Side-chain substitutions in a nanobody against the UPF0301 protein DES40_2063

An arginine on a loop was the most distinctive residue of this site, a long, positively charged side chain among acidic loop residues and hydrophobic strands and helices. It belonged to the target, the UPF0301 protein DES40_2063 from Robiginitomaculaceae. No affinities were measured; every structure and outcome here is a computed prediction.

Target sequence: MTIRPPNTKTQTAYFSGRFLLATPAMGDPRFSDALIYICSHDASGAMGIIINKSKSGLHLSDLLDQIGVEGDIRVADTPVLNGGPVDIDRGFVLHSADYFKDDTSLKLSDTLTLTSTKDILQALVEEEAPKKAMLAIGYSGWGPKQLETEIADNAWLVVDVDEGIIFNADLDMKKNQALKALGVSPEALSFIGGRA

Starting nanobody (VHH) sequence: ELQLVESGGGLVQAGGSLTVSCAASGFNLNLYDVGWSRQAPGKERELVAAILLLDRIKYADTVKGRFTISRDNAKNTLYLQMNSLKPEDTAMYYCAKINRSFFGVRYYWGQGTQVTVSG

The predicted pose of the binder on its target:
Amino acid sequence: MTIRPPNTKTQTAYFSGRFLLATPAMGDPRFSDALIYICSHDASGAMGIIINKSKSGLHLSDLLDQIGVEGDIRVADTPVLNGGPVDIDRGFVLHSADYFKDDTSLKLSDTLTLTSTKDILQALVEEEAPKKAMLAIGYSGWGPKQLETEIADNAWLVVDVDEGIIFNADLDMKKNQALKALGVSPEALSFIGGRA
Amino acid sequence: ELQLVESGGGLVQAGGSLTVSCAASGFNLNLYDVGWSRQAPGKERELVAAILLLDRIKYADTVKGRFTISRDNAKNTLYLQMNSLKPEDTAMYYCAKINRSFFGVRYYWGQGTQVTVSG
Repeated sequence: MTIRPPNTKTQTAYFSGRFLLATPAMGDPRFSDALIYICSHDASGAMGIIINKSKSGLHLSDLLDQIGVEGDIRVADTPVLNGGPVDIDRGFVLHSADYFKDDTSLKLSDTLTLTSTKDILQALVEEEAPKKAMLAIGYSGWGPKQLETEIADNAWLVVDVDEGIIFNADLDMKKNQALKALGVSPEALSFIGGRA
Repeated sequence: ELQLVESGGGLVQAGGSLTVSCAASGFNLNLYDVGWSRQAPGKERELVAAILLLDRIKYADTVKGRFTISRDNAKNTLYLQMNSLKPEDTAMYYCAKINRSFFGVRYYWGQGTQVTVSG
């Protein structure tokens, strides 16, 4: 058989940095209509954050009050995201690259950083606050090969949207932006999943 | 139910090497912060190595360069390869699942495996 090696070991099967939109073929109701940013994807599995679902209607200021951070926020008072069903007490802040701590922050791209420690919450009320921030509680996780299989089974569509969609405070508009980028209407999405 | 079962401890001479392992059940290792802690007699338990979410690896300064943490997600098993062992590495070694929240950190421990470094 021909032996041209696959296009590379990093490649075509991994979706770090991409956005995925759930289709009706996604059978898990926790992901119905979910738009997910994939933070990491490799042979060990994947991690992502749902960016279009609210956590109990909370906004960032409400959460900061609940956890005892004093002061007025210096970023937009965005909705708190329900990032997914894994580790539902754990929070993350997706934010602009103008805030970074060596031991707690991870660069996801040139413009996007993830910080998962309590210290960034205090920074949101101080001069060092990043210009843009979106807080998520919980995350989505996949084991080895699981995300690849779900994409092959048409449970997710890869969506090419600008990374700035993460910071849009109008969560319902994020799905519309994703559909526009795919060139489909909301009605047509139900047919893409193979269910009419 | 969550279980962490450590194994592979034993007696080793100073300068030697040893690998300990931790079989996890009830959760997927790759979806959580996980690590190894140790407790020497009369001392407090200290975290010596961790694999944090998004595969960030941290080591305590006392073990950097000598210990390597790794995992095998197919076997749901965490490992600690310990090289250049010193008598002060003698301790009970515990596998940990590390649950972080905005309110604090909770550890779930196994039973531990004893590592004794002689000489």

Residues are numbered sequentially along each chain, not by an antibody scheme. The arginine, target Arg90, met all three of the nanobody's binding loops. It formed a salt bridge with Asp33 in CDR1 and lay against Leu53 in CDR2 and Arg100 in CDR3. Each variant was made from the best design so far and compared with it.

1. The first variant combined D55K+F102E. In CDR2, binder Asp55 had sat near the like charge of target Asp42, while in CDR3, Phe102 had nestled against target Ile67, Gly91, Leu121 and Leu135. By the model, the variant was far less likely to bind, and the starting design was retained. No reliable pose emerged, so the new contacts could not be read. A carboxylate among aliphatic side chains would give up water with little in return, which made F102E the natural suspect, although its effect was not separated from that of D55K.

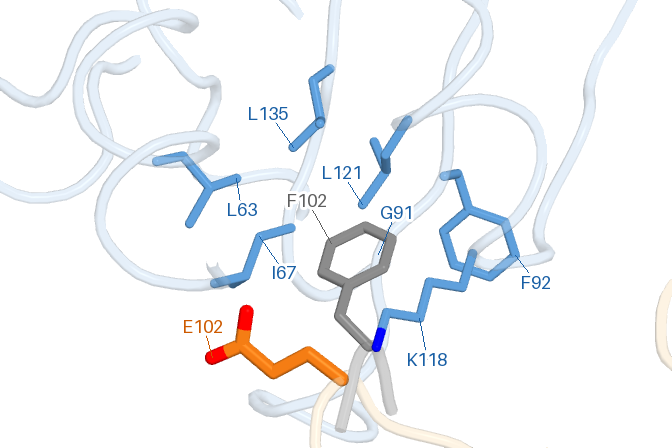
F102E is laid onto the earlier design's pose near target Ile67, Gly91, Leu121 and Leu135, with the old side chain gray, the new one orange and target residues blue. The close-ups each come from a single predicted structure, whose polar contacts are dashed; the description keeps to bonds found in a majority of the models.

2. L31I changed the branching of a CDR1 leucine that had rested on target Gly141 and hydrogen-bonded through its backbone to target Tyr139. The predicted likelihood of binding stayed about the same, and the substitution was not carried forward. Ile31 kept both interactions and also reached target Val86. The backbone bond did not need a particular side chain, and the added packing apparently counted for little in this design.

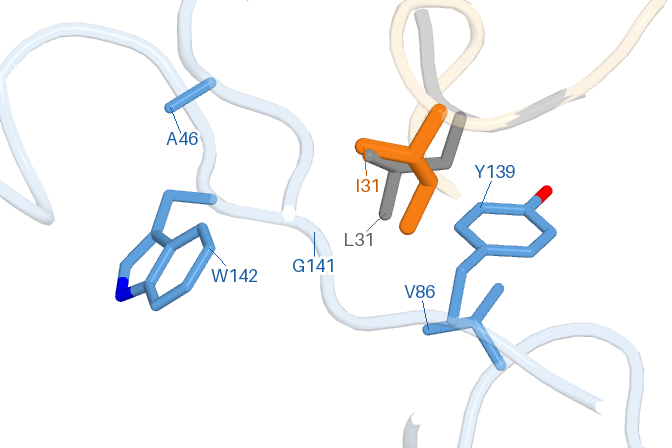
L31I is shown with target Val86, Tyr139, Gly141 and Trp142.

3. Next door in CDR1, N30I replaced an asparagine that had hydrogen-bonded to the backbone of target Ser44 and Trp142. The model found this variant about as likely to bind as the starting design, which stayed in place. Ile30 only grazed target Ser44, Gly45 and Trp142. That the hydrogen bonds could go at no evident cost suggested they were worth little, as often happens when water can satisfy the same groups.

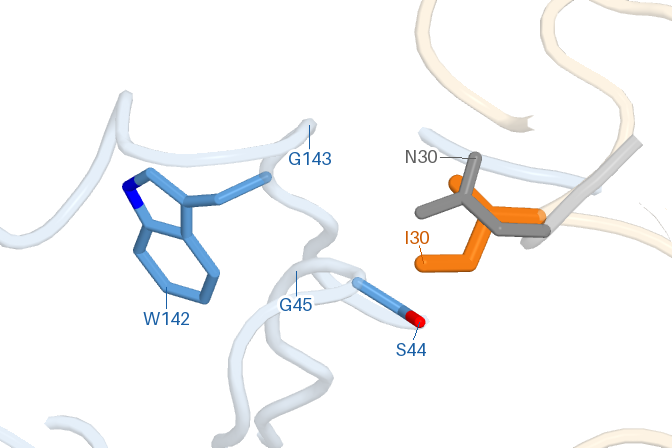
N30I is shown beside target Ser44, Gly45, Trp142 and Gly143.

4. S101T added a methyl group to a CDR3 serine that had lain against target Asp89. Binding was neither more nor less likely in the model, so serine stayed. Thr101 touched the same aspartate and found no new partner. Either small hydroxyl-bearing side chain seemed to suit this acidic loop.

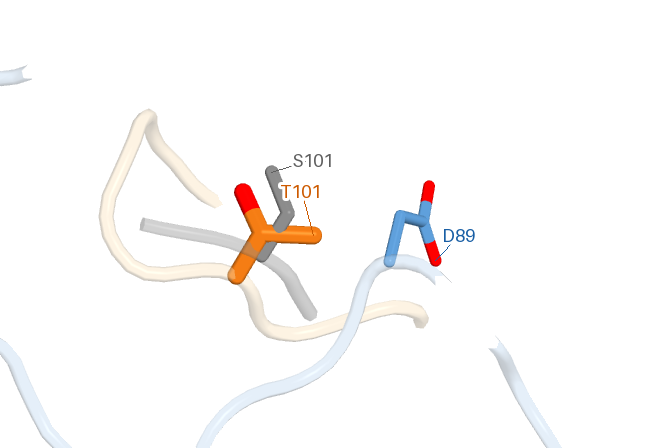
S101T is shown next to target Asp89.

5. N30F+D55N altered two loops at once. Binder Asn30 had made its hydrogen bonds to the backbone of target Ser44 and Trp142, and binder Asp55 had faced target Asp42. This pair made binding more likely, by the model, and the variant became the best design so far. Phe30 lay against target Trp142 and Gly143, while Asn55 made only glancing contact with target Asp42 and Ser44. The binder's framework residue Asn73 lost its hydrogen bond to target Ser44. The ring may have covered the loop better than asparagine or isoleucine had, and the neutral amide may have relieved repulsion between two acids. Either or both could have produced the gain.

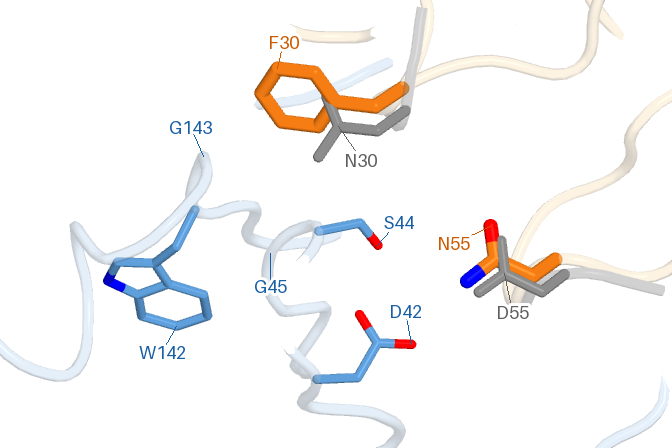
N30F+D55N is shown with target Asp42, Ser44, Trp142 and Gly143.

6. L54M went into CDR2, where the leucine had fitted against target Cys39, Ser40, Met47 and Leu106, a largely hydrophobic patch built mostly from strands. The model judged the variant more likely to bind, and Met54 was carried forward with Phe30 and Asn55. Methionine kept the leucine's partners and extended to target Leu114, although a salt bridge that binder Lys58 had by then formed with target Asp103 disappeared. The longer, unbranched side chain probably followed the shape of the patch more closely.

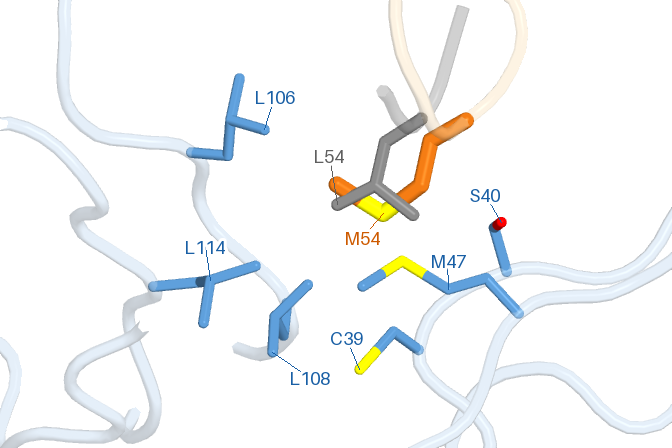
L54M is shown among target Cys39, Ser40, Met47, Leu106 and Leu114.

7. D33S+R56N removed two charges from the binder. Asp33 had formed the salt bridge with target Arg90, and Arg56 in CDR2 had leaned on target Leu106 while lying close to that same arginine. Predicted binding became far less likely, and neither substitution was kept. Ser33 hardly reached target Arg90, and Asn56 only brushed target Leu106. Elsewhere, binder Arg100 gained a backbone hydrogen bond to target Arg90 and binder Phe102 met target Phe92, evidently without making up the difference. The shorter side chains had surrendered both an ion pair and some packing, and either loss could have contributed.

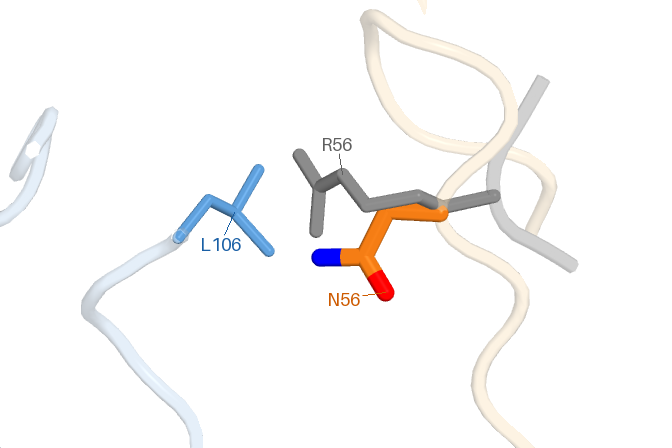
R56N is shown beside target Leu106.

8. L31F+L53Y exchanged two binder leucines for aromatic residues. Leu31 had by now been touching target Val86 as well as Gly141, and Leu53 had sat among target Met47, Arg90, Phe92 and Tyr139. The variant was less likely to bind, according to the model, and was set aside. Phe31 kept its backbone bond to target Tyr139 and spread onto target Trp142 and Gly143, while binder Phe30 left that tryptophan and met target Ser44 and Pro144. Tyr53 gained target Leu106 and a hydrogen bond to target Ser116, but no longer touched Tyr139. The larger rings may have disturbed the fit despite their added contacts, though the result could not be pinned on either one.

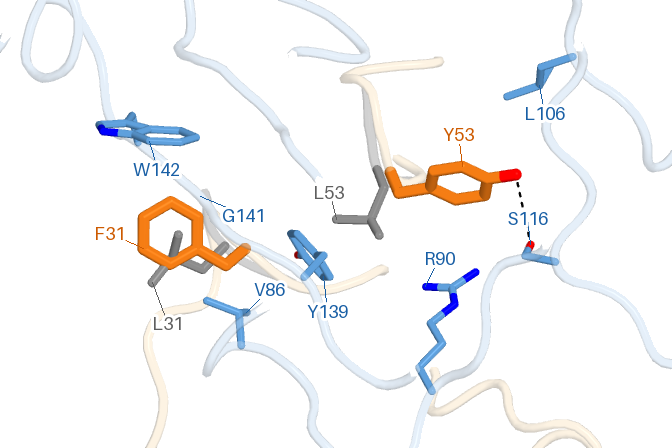
L31F+L53Y is shown with target Val86, Arg90, Leu106, Ser116, Tyr139 and Trp142.

9. R100T shortened and neutralized the CDR3 arginine that had lain against target Arg90, positive charge beside positive charge. The modelled chance of binding was essentially unchanged, and Arg100 remained. Thr100 scarcely touched the target arginine. Relief from repulsion may have been offset by lost packing, or the position may simply have contributed little.

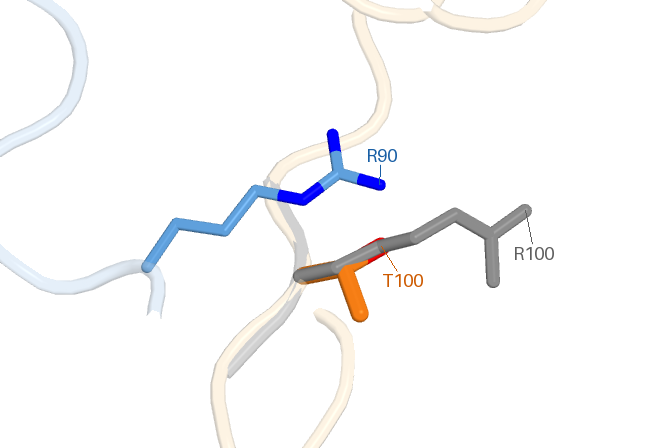
R100T is shown next to target Arg90.

10. In D33S+F103Y, the residues replaced were binder Asp33, the salt-bridge partner of target Arg90, and Phe103 in CDR3, which had rested on Ile67 in a target helix. The model rated this variant far less likely to bind, leaving the best design so far unchanged. Tyr103 still rested on target Ile67, whereas Ser33 again fell almost out of reach of target Arg90. Both variants containing D33S had now suffered large setbacks, pointing to the lost salt bridge as a shared cause. D33S was not tested alone, however, and a cost from the tyrosine hydroxyl could not be excluded.

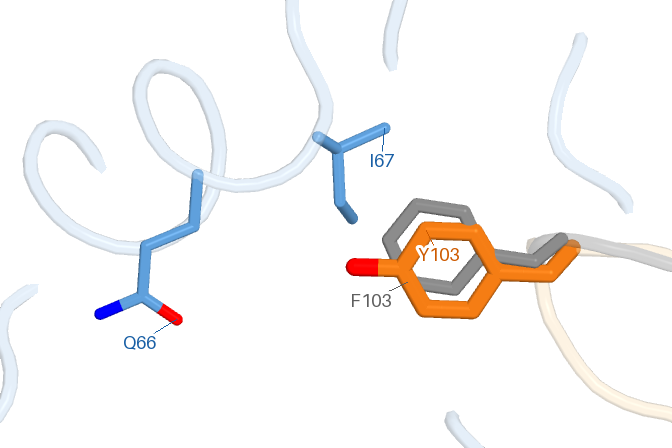
F103Y is shown with target Gln66 and Ile67.

11. R100K put a different positive side chain in place of binder Arg100, which had pressed against target Arg90. Binding came out about equally likely in the model, and the substitution was not adopted. Lys100 preserved both the packing and the closeness of like charges. With arginine, threonine and lysine all faring similarly, this position appeared tolerant.

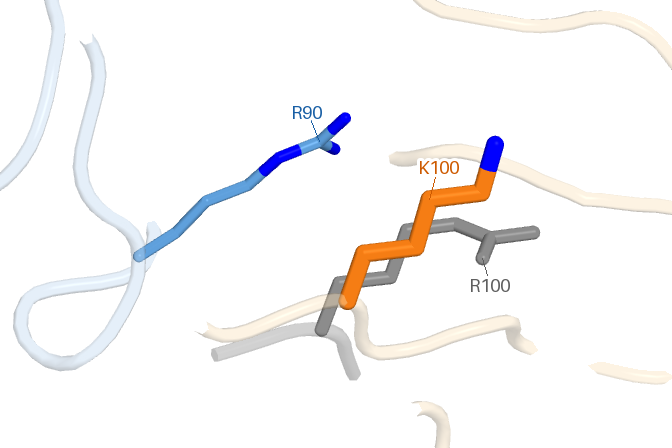
R100K is shown beside target Arg90.

12. L31I was tried again, now in the design carrying Phe30, Met54 and Asn55. Binder Leu31 had contacted target Val86 and Gly141, with its backbone bonded to target Tyr139. This time the variant was more likely to bind, by the model, and it became the best design so far. Ile31 held those contacts and added target Trp142. Binder Phe30 moved from target Trp142 and Gly143 to Ser44 and Pro144, binder Asn55 settled against target Ser44, and binder Leu53 lost touch with target Met47. Since L31I had been neutral in variant 2, its value seemed to depend on the surrounding sequence. Plausibly, Ile31 and Phe30 shared the target surface in a way unavailable with asparagine at position 30.

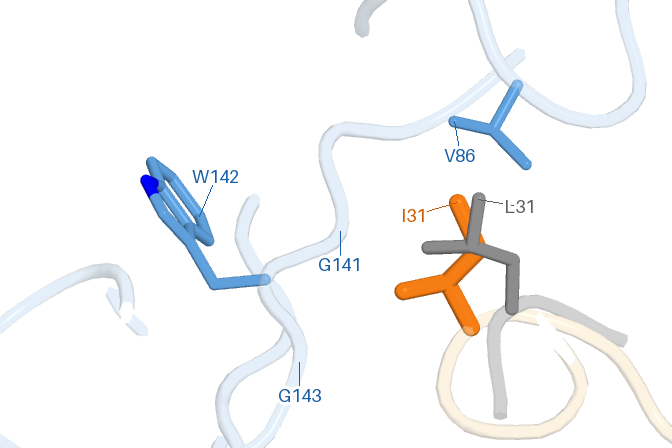
L31I is shown with target Val86, Gly141, Trp142 and Gly143.

13. Y32N+L53Y took a tyrosine out of CDR1 and put one into CDR2. Binder Tyr32 had covered target Val86 and Asp87, and binder Leu53 had fitted against target Arg90, Phe92 and Tyr139. The result was a design far less likely to bind in the model, and it was dropped. Its pose was too uncertain for contacts to be assigned. Removing the ring at position 32 could have weakened packing, and tyrosine at position 53 had already appeared in an unfavorable variant, but their separate effects remained unknown.

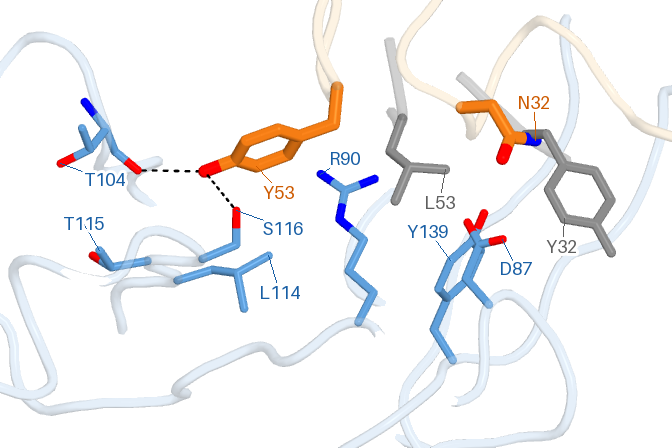
Y32N+L53Y is shown near target Asp87, Arg90, Ser116 and Tyr139.

14. L53D placed an acid where the binder's leucine had touched target Arg90, Phe92 and Tyr139. This single substitution made binding far less likely, by the model, so leucine was retained. Asp53 formed a salt bridge with target Arg90 and a hydrogen bond to target Ser116, but gave up the packing against the aromatic rings. Binder Met54 also lost target Cys39 and Leu106, and binder Ile31 lost target Trp142. The new polar interactions probably could not repay the lost hydrophobic contact and the cost of drawing a carboxylate out of water.

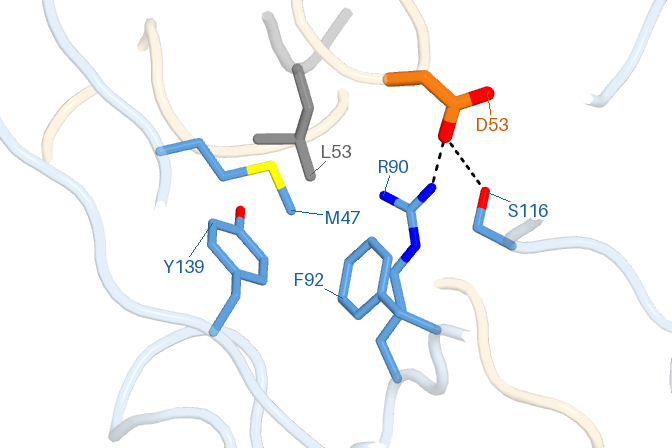
L53D is shown among target Met47, Arg90, Phe92, Ser116 and Tyr139.

15. R56M replaced the CDR2 arginine that had leaned on target Leu106 near the like charge of target Arg90. The model found the variant less likely to bind, and Arg56 stayed. Met56 still lay against target Leu106, and the apparent repulsion was gone, so the contacts did not explain the decline.

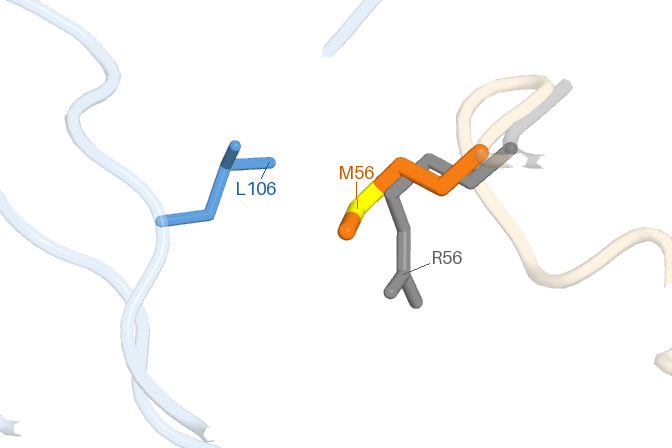
R56M is shown next to target Leu106.

The best design overall was variant 12, which carried N30F+L31I+L54M+D55N. By the model, it was far more likely to bind than the starting design, and its interface was predicted with confidence.

Final sequence: ELQLVESGGGLVQAGGSLTVSCAASGFNLFIYDVGWSRQAPGKERELVAAILLMNRIKYADTVKGRFTISRDNAKNTLYLQMNSLKPEDTAMYYCAKINRSFFGVRYYWGQGTQVTVSG

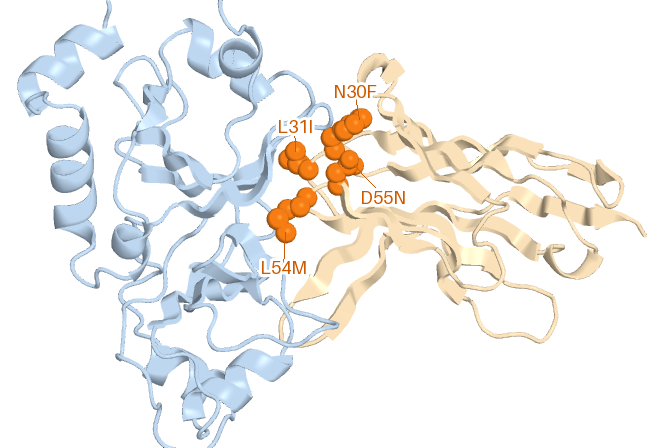
The whole final complex is shown with the target pale blue, the binder pale orange and the side chains of N30F+L31I+L54M+D55N as orange spheres.

Taken together, the predictions favored a binder that met target Arg90 with an acid at position 33 and a hydrophobic leucine at position 53. Placement mattered, since a salt bridge to the same arginine from position 53 came with a large predicted loss. Beside that leucine, they favored flexible methionine at binder position 54, against target Cys39, Met47 and Leu106. They also favored the combination of aromatic Phe30, branched Ile31 and neutral Asn55, which in the final design covered the target from Gly141 and Trp142 to Pro144 and hydrogen-bonded to target Ser44.

The best design kept binder Tyr32 over target Val86 and Asp87, and binder Phe102 and Phe103 on the hydrophobic surface around target Ile67, though these rings were only changed in paired substitutions. Arginine was preferred to methionine at binder position 56, while positions 100 and 101 tolerated the substitutions tried. The predictions argued most directly against an acid at binder position 53. With less certainty, because the changes came in pairs, they also argued against losing the acid at 33, enlarging 53 to tyrosine, shrinking the ring at 32 to an amide, or putting a charge at 102.